Biochemist: What is the target, and where is the site?

Structural biologist: It is a C39 cysteine peptidase domain-containing protein from Enterococcus faecalis. The site combines an acidic loop, exposed isoleucines and neighboring helices and strands. Every structure and binding effect here is computed, not measured.

Biochemist: The target sequence is: MIKRPHVMQDSIQDCGVACIEMICKFYNINIDRRYIQEETGYGMIGISLKAMEKFFSKVDANPEIVNISKINRLNKENREMINNSLPAIVFLEEEEIINHFVVIWHIGKKRILVSDPTHTKKEWINNKQFEKRAISYLFVADCKIKLDK

The starting antibody Fv, numbered sequentially along each chain, is: VH: DVQLQESGPSLVKPSQTLSLTCSVTGDSVAKGLWSWIRKFPGNRLEYMGYVYYNGGIYYNPSLKSRISITRDTSKNQYYLDLNSVTTEDTATYYCANLNRNYWGQGTLVTVSA VL: DIVLTQSPATLSVTPGNSVSLSCRASQSVYAILHWYQQKSHESPRLLIKAADRLASGIPSRFSGSGSGTDFTLSINSVETEDFGMYFCQQQFELPWTFGGGTKLEIK

Predicted starting complex, target first:
Amino acid sequence: MIKRPHVMQDSIQDCGVACIEMICKFYNINIDRRYIQEETGYGMIGISLKAMEKFFSKVDANPEIVNISKINRLNKENREMINNSLPAIVFLEEEEIINHFVVIWHIGKKRILVSDPTHTKKEWINNKQFEKRAISYLFVADCKIKLDK
Amino acid sequence: DVQLQESGPSLVKPSQTLSLTCSVTGDSVAKGLWSWIRKFPGNRLEYMGYVYYNGGIYYNPSLKSRISITRDTSKNQYYLDLNSVTTEDTATYYCANLNRNYWGQGTLVTVSA
Amino acid sequence: DIVLTQSPATLSVTPGNSVSLSCRASQSVYAILHWYQQKSHESPRLLIKAADRLASGIPSRFSGSGSGTDFTLSINSVETEDFGMYFCQQQFELPWTFGGGTKLEIK
């Protein structure tokens, strides 16, 4: 198991695909990026949150999308509960891009460890800065994707 | 200090093409996603479509092949063409960038013989 | 298309009282639901983003709640400037759609 793998996107629109790839690598599932693109209907605006949810549902990963609007105000117990369910994919609001996604690996007291596919590596992001952009969190149970590639 | 301003005819005859211009100042149409939205009499709002910075476009299927949205980055403008209009196309037309929360003031277009 | 149903269609209120406006989606839009105010002869004004996030420059008497299919806009202690139309809007699935609106008027 690669601990918290980071995947960069190949193009400006493919951050959601890269996020799916990161989740699959975390669970030791070898997946072809082209397969993800085909199954999600990837196009000029990337993939939608709906398409991502459908992808994980199709592969029995039991996706659950939630809103965590006050991530910097979580008590210790709630923070630990969420951390036990990570990694998660987060849908971000952006001014210039629609359908932007990142993976979060850990929620600390003041910072969150984030893999943004537009960046070369994982980064710690301030909790308050992150929550301003974060719209929805997609959790997966245990990724049991059967890929023969 | 961003402004969006719609311009074009206020009266269009049935079967003609409705053509509107959105002039943008204070930001660039070469970035982001730029939309057209209309409000019918009776306060019903309809999302018409967008042009995206990478050349991507979206048109509401309710408008089928009647709609075209284009842009001219050198003039910092983007455009709406709606073909074969009927009286049902009478509405106030807005240009907008929803993610940046920019709206034009709106322009009423009446389709009447 | 995702249909957003707003109720009531009209809400009459005396200034100083509090109100709640409802928006129901025909399928889950999770938290990707926004609220706008539109006064006569003005463009829409964003009030609430992503179900419960107050937009920049909006008074704190406005608040939003809900997720999935049921959403509420609340106005605590309505002021005379608050009268007008209120719309919910989803951006979960294209075409993005608006509710039919609630007219807030003086009682």
């Amino acid at each position: 198991m690669i601990k918290r793998p980071h995947v960069m996107q190949d193009s400006i629109q493919d951050c959601g695909v890269a996020c799916i790839e990161m989740i699959c690598k975390f669970y030791n599932i070898n997946i072809d990026r082209r397969y993800i693109q085909e199954e999600t209907g990837y196009g000029m605006i990337g993939i939608s949150l709906k398409a991502m949810e459908k992808f994980f549902s199709k592969v029995d990963a039991n996706p659950e999308i939630v809103n965590i609007s006050k991530i910097n105000r979580l008590n210790k117990e709630n923070r630990e509960m969420i951390n036990n369910s990570l990694p998660a994919i987060v849908f971000l609001e952006e001014e210039e891009i629609i359908n932007h996604f990142v993976v979060i690996w850990h929620i600390g007291k003041k910072r969150i460890l984030v893999s943004d596919p537009t960046h070369t590596k994982k980064e710690w992001i301030n909790n308050k800065q992150f929550e301003k952009r974060a719209i929805s969190y997609l959790f997966v149970a245990d990724c049991k994707i059967k890929l023969d590639k | 200090d961003v402004q969006l301003q719609e311009s074009g005819p206020s009266l269009v005859k049935p079967s003609q093409t409705l053509s509107l211009t959105c002039s943008v100042t204070g930001d660039s149409v070469a970035k982001g996603l730029w939309s057209w939205i209309r409000k019918f009499p009776g306060n019903r709002l309809e999302y018409m479509g967008y042009v995206y910075y990478n050349g991507g476009i979206y048109y509401n299927p309710s408008l089928k092949s009647r709609i075209s949205i284009t842009r001219d980055t050198s003039k910092n403008q983007y455009y709406l063409d709606l073909n074969s209009v009927t009286t049902e196309d009478t509405a106030t037309y807005y240009c907008a960038n929803l993610n940046r929360n920019y709206w034009g003031q709106g322009t009423l277009v009446t389709v009447s013989a | 298309d995702i249909v957003l149903t707003q109720s009531p269609a009209t809400l009459s209120v005396t200034p100083g009282n509090s109100v709640s406006l409802s928006c129901r989606a025909s399928q889950s839009v999770y938290a990707i639901l926004h609220w706008y105010q539109q006064k006569s002869h003005e463009s829409p004004r964003l009030l609430i983003k992503a179900a419960d996030r107050l937009a920049s420059g909006i008074p704190s008497r406005f608040s939003g709640s809900g997720s999935g299919t049921d959403f509420t806009l609340s106005i605590n202690s309505v002021e005379t400037e608050d009268f007008g139309m209120y719309f919910c809007q989803q951006q979960f699935e294209l075409p993005w759609t608006f509710g039919g609106g609630t007219k807030l008027e003086i009682k």

The first candidate is heavy R100→E. This CDR-H3 arginine forms salt bridges with target E95 and E96. What happens?

Structural biologist: The replacement is computed to be unfavorable, and no reliable pose emerges. Glutamate probably repels the acidic loop.

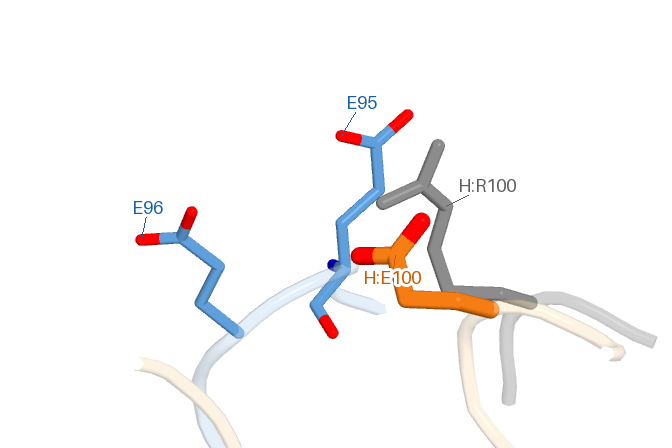
Heavy R100→E near target E95 and E96, with the old side chain gray, the new one orange and target residues blue. Only one of the repeated predictions is pictured each time, with dashes for its possible hydrogen bonds; some don't hold up in repeat predictions, and the text doesn't count them.

Biochemist: What about light I32→Y, where the CDR-L1 isoleucine rests against target F91?

Structural biologist: Predicted affinity is lower. The binding geometry becomes uncertain, perhaps because the ring is too bulky here.

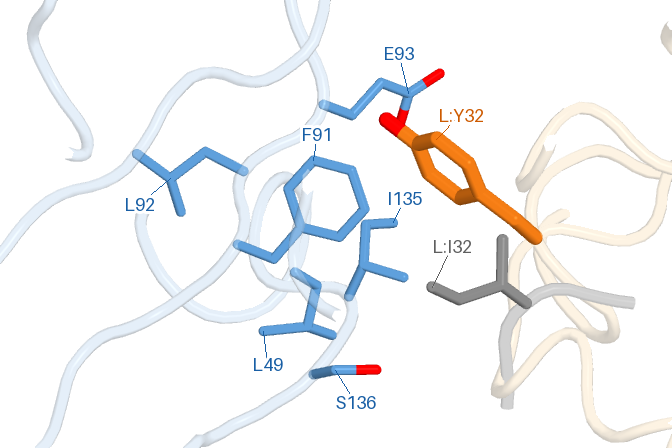
Light I32→Y near target F91, E93 and I135.

Biochemist: Heavy K31, in CDR-H1, only grazes target E96. How does K31→R fare?

Structural biologist: Predicted affinity is essentially unchanged, so the incumbent, our best design so far, stays. Arginine gains a salt bridge to E96, but heavy G32 loses its backbone hydrogen bond there, possibly cancelling the gain.

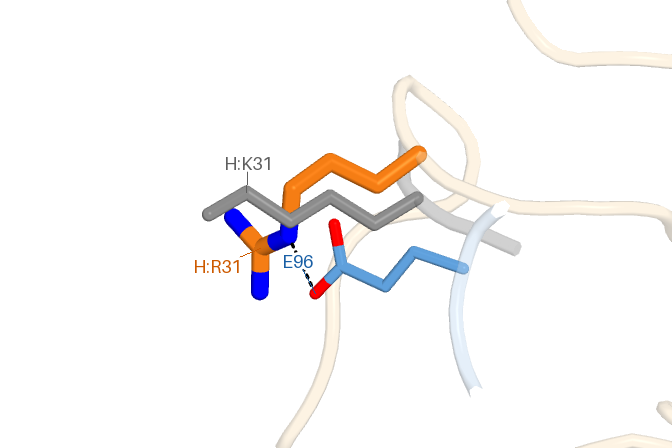
Heavy K31→R beside target E96.

Biochemist: Heavy Y52, in CDR-H2, lies against target I45, I97 and I98 and hydrogen-bonds to the I98 backbone. And Y52→G?

Structural biologist: That is expected to hurt, and the complex cannot be placed reliably. Glycine presumably leaves those isoleucines uncovered.

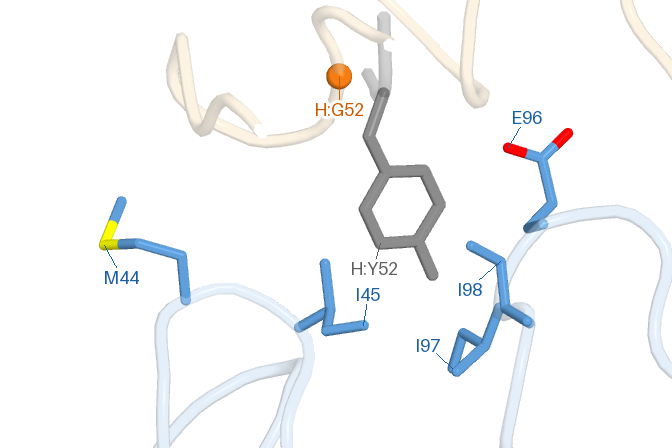
Heavy Y52→G near target I45, I97 and I98.

Biochemist: Nearby, heavy N54 hydrogen-bonds to the backbone of target M44. What does N54→V do?

Structural biologist: This candidate is predicted to bind more weakly. Its pose is unresolved, but valine's side chain cannot hydrogen-bond, which may be the cost.

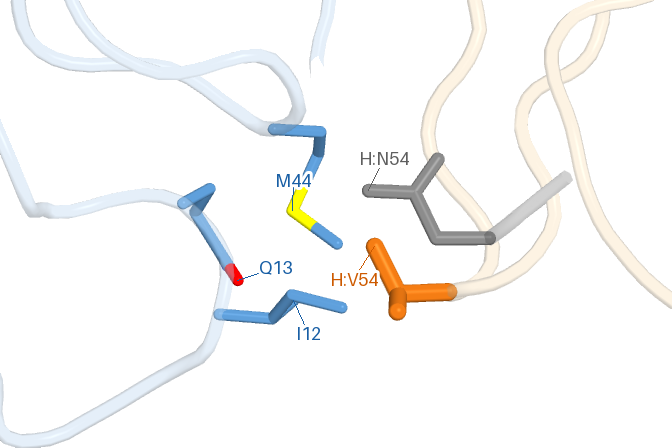
Heavy N54→V near target I12, Q13 and M44.

Biochemist: And heavy Y50→L, where the CDR-H2 ring meets target I45?

Structural biologist: It is expected to be a weaker binder, with no trustworthy pose. Leucine may be too short to reach I45.

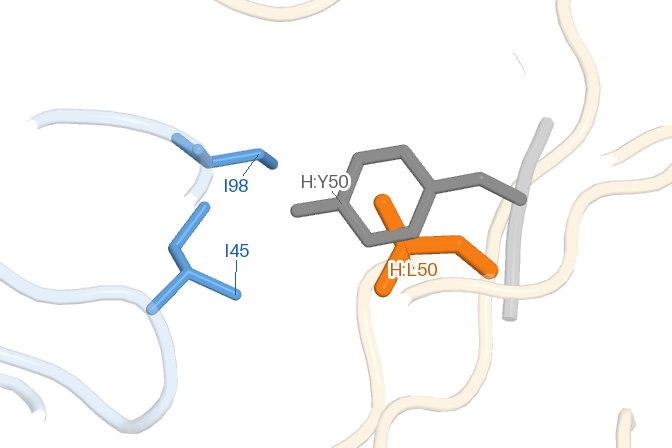
Heavy Y50→L near target I45 and I98.

Biochemist: Suppose heavy R100, paired with target E95 and E96, is changed by R100→K.

Structural biologist: Predicted affinity is much higher, and this becomes the incumbent. Lysine lies against both glutamates but keeps only the E96 salt bridge. Its slimmer cationic tip may fit the loop better, though the contacts alone don't explain so large a gain.

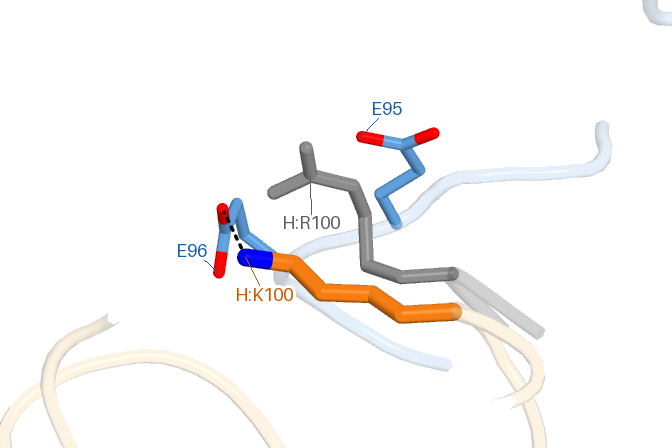
Heavy R100→K beside target E95 and E96.

Biochemist: Light F92, in CDR-L3, leans on target L49 and K50. What comes of F92→E?

Structural biologist: It is expected to help and is carried forward. Glutamate hydrogen-bonds to the K50 backbone, while light Y30 picks up L49 and K50. Heavy N54 gains target I12, although heavy Y52 loses I97. A polar partner may suit this exposed helix better than a ring.

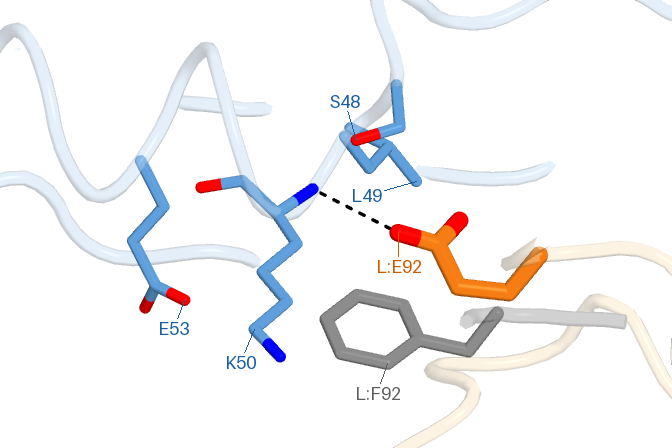
Light F92→E near target L49, K50 and E53.

Biochemist: On that incumbent, heavy Y50 still touches target I45. What about Y50→V?

Structural biologist: That is computed to be unfavorable. Valine makes no lasting target contact, and heavy Y52 and N54 lose their hydrogen bonds to the target backbone. The ring probably helps position its neighbors.

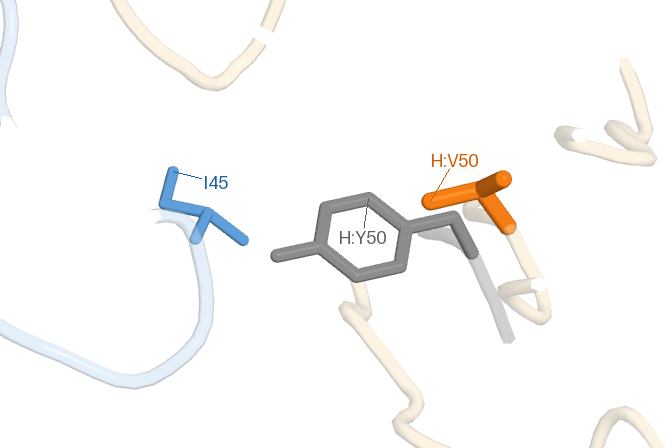
Heavy Y50→V beside target I45.

Biochemist: Take heavy N54→D with light I32→V. The asparagine now touches target I12 and hydrogen-bonds to Q13 and the M44 backbone; the isoleucine meets target F91.

Structural biologist: The pair is predicted to bind more weakly. Valine still reaches F91, but aspartate keeps only the Q13 bond. Losing the amide donor may matter, though the two effects cannot be separated.

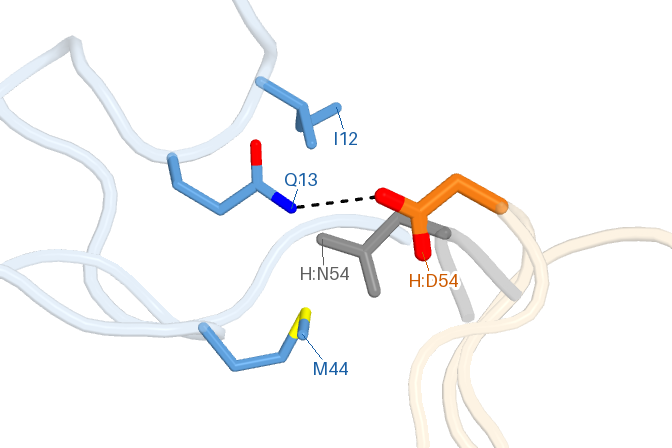
Heavy N54→D near target I12, Q13 and M44.

Biochemist: How does heavy Y50→L, replacing the ring against target I45, fare in the present incumbent?

Structural biologist: Predicted affinity is lower here too. Leucine finds no stable partner, and heavy Y52 loses its hold on target I98. As with valine, hydrophobicity without the ring's reach seems insufficient.

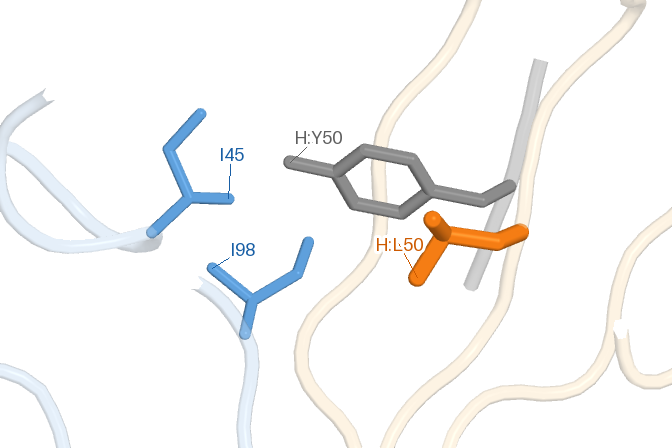
Heavy Y50→L beside target I45 and I98.

Biochemist: Consider heavy G32→A with heavy Y53→I. The glycine's backbone hydrogen-bonds to target E96, and the tyrosine contacts target I12.

Structural biologist: This candidate is expected to be a stronger binder, and both replacements join the incumbent. Alanine sits against E96 in place of the hydrogen bond, and isoleucine keeps the I12 contact. Snugger packing is plausible, but neither can be credited alone.

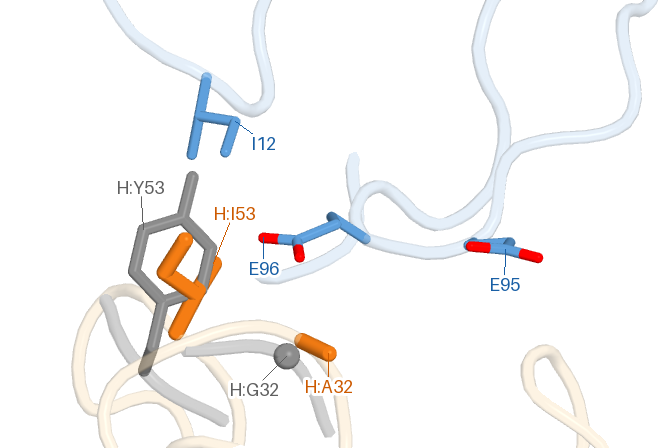
Heavy G32→A and Y53→I near target I12, E95 and E96.

Biochemist: Heavy L33 contacts target I98, while heavy N97 just brushes target E95. What follows from L33→G with N97→S?

Structural biologist: Together they are expected to hurt considerably. Glycine gives up I98 and only skims E96, serine has no consistent contact, and heavy A32 leaves E96. Lost hydrophobic packing is a likely cause, though serine may contribute.

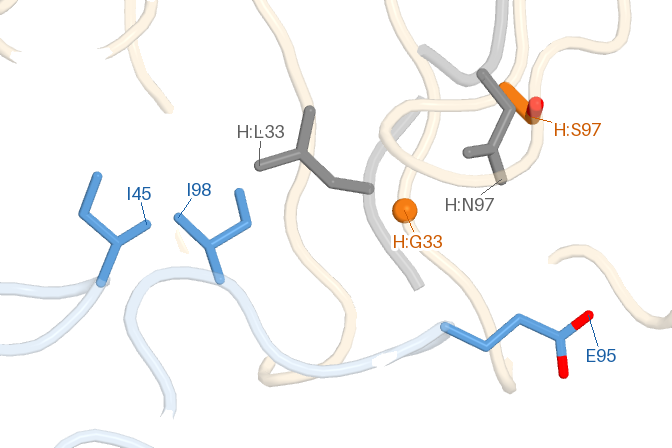
Heavy L33→G and N97→S near target I45, E95 and I98.

Biochemist: And heavy A32→R with heavy I53→V, where alanine touches target E96 and isoleucine touches target I12?

Structural biologist: The combination is computed to be strongly unfavorable. Arginine forms a salt bridge with E96, heavy K100 switches from E96 to E95, and valine scarcely reaches I12. Competition for E96, thinner packing or both could be responsible.

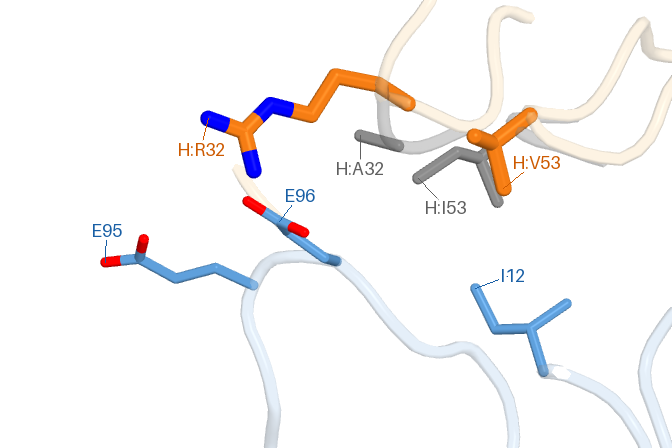
Heavy A32→R and I53→V near target I12, E95 and E96.

Biochemist: Heavy N99 hydrogen-bonds to the backbone of target E94 and lies against E95. What does N99→K bring?

Structural biologist: Predicted affinity is about the same, so the incumbent stands. Lysine touches target E95 and I98 and trades the hydrogen bond for a salt bridge with target E93, apparently an even exchange.

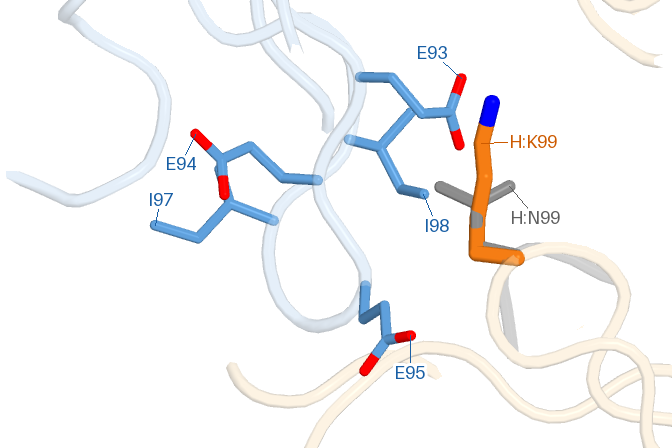
Heavy N99→K near target E93, E94, E95 and I98.

Biochemist: Which design is best overall?

Structural biologist: The one carrying heavy G32→A, Y53→I and R100→K with light F92→E. It is predicted to bind far more tightly than the start, with a confidently modelled interface.

Its sequence is: VH: DVQLQESGPSLVKPSQTLSLTCSVTGDSVAKALWSWIRKFPGNRLEYMGYVYINGGIYYNPSLKSRISITRDTSKNQYYLDLNSVTTEDTATYYCANLNKNYWGQGTLVTVSA VL: DIVLTQSPATLSVTPGNSVSLSCRASQSVYAILHWYQQKSHESPRLLIKAADRLASGIPSRFSGSGSGTDFTLSINSVETEDFGMYFCQQQEELPWTFGGGTKLEIK

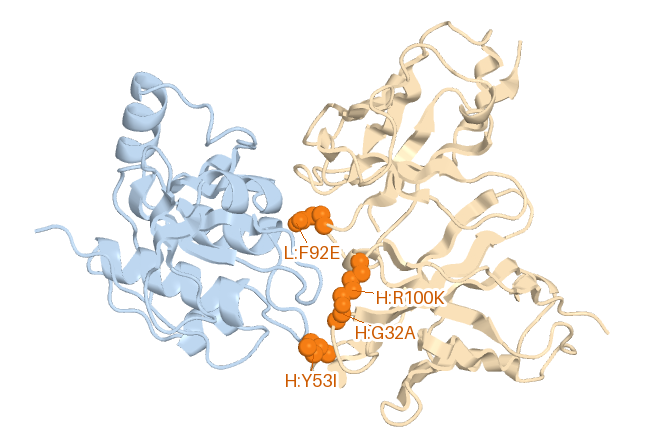
The whole final complex, with the target pale blue, the binder pale orange and side chains that differ from the start as orange spheres.

Biochemist: So what does this target want from a binder?

Structural biologist: At the acidic loop, the predictions favor lysine at heavy 100; additional salt bridges from heavy 31 or 99 bring no net gain. Over target I45 and I98 they favor tyrosines at heavy 50 and 52, probably supported by heavy L33. Heavy 54 suits asparagine, which bonds to target Q13 and M44. Small alanine at heavy 32 and isoleucine at heavy 53 are favored as a pair. On the light chain, they favor glutamate at 92 beside target K50, and isoleucine over tyrosine at 32 against target F91. They argue against an acid at heavy 100, against shrinking the side chains that cover the target's isoleucines, and possibly against crowding E96 with a large residue at heavy 32.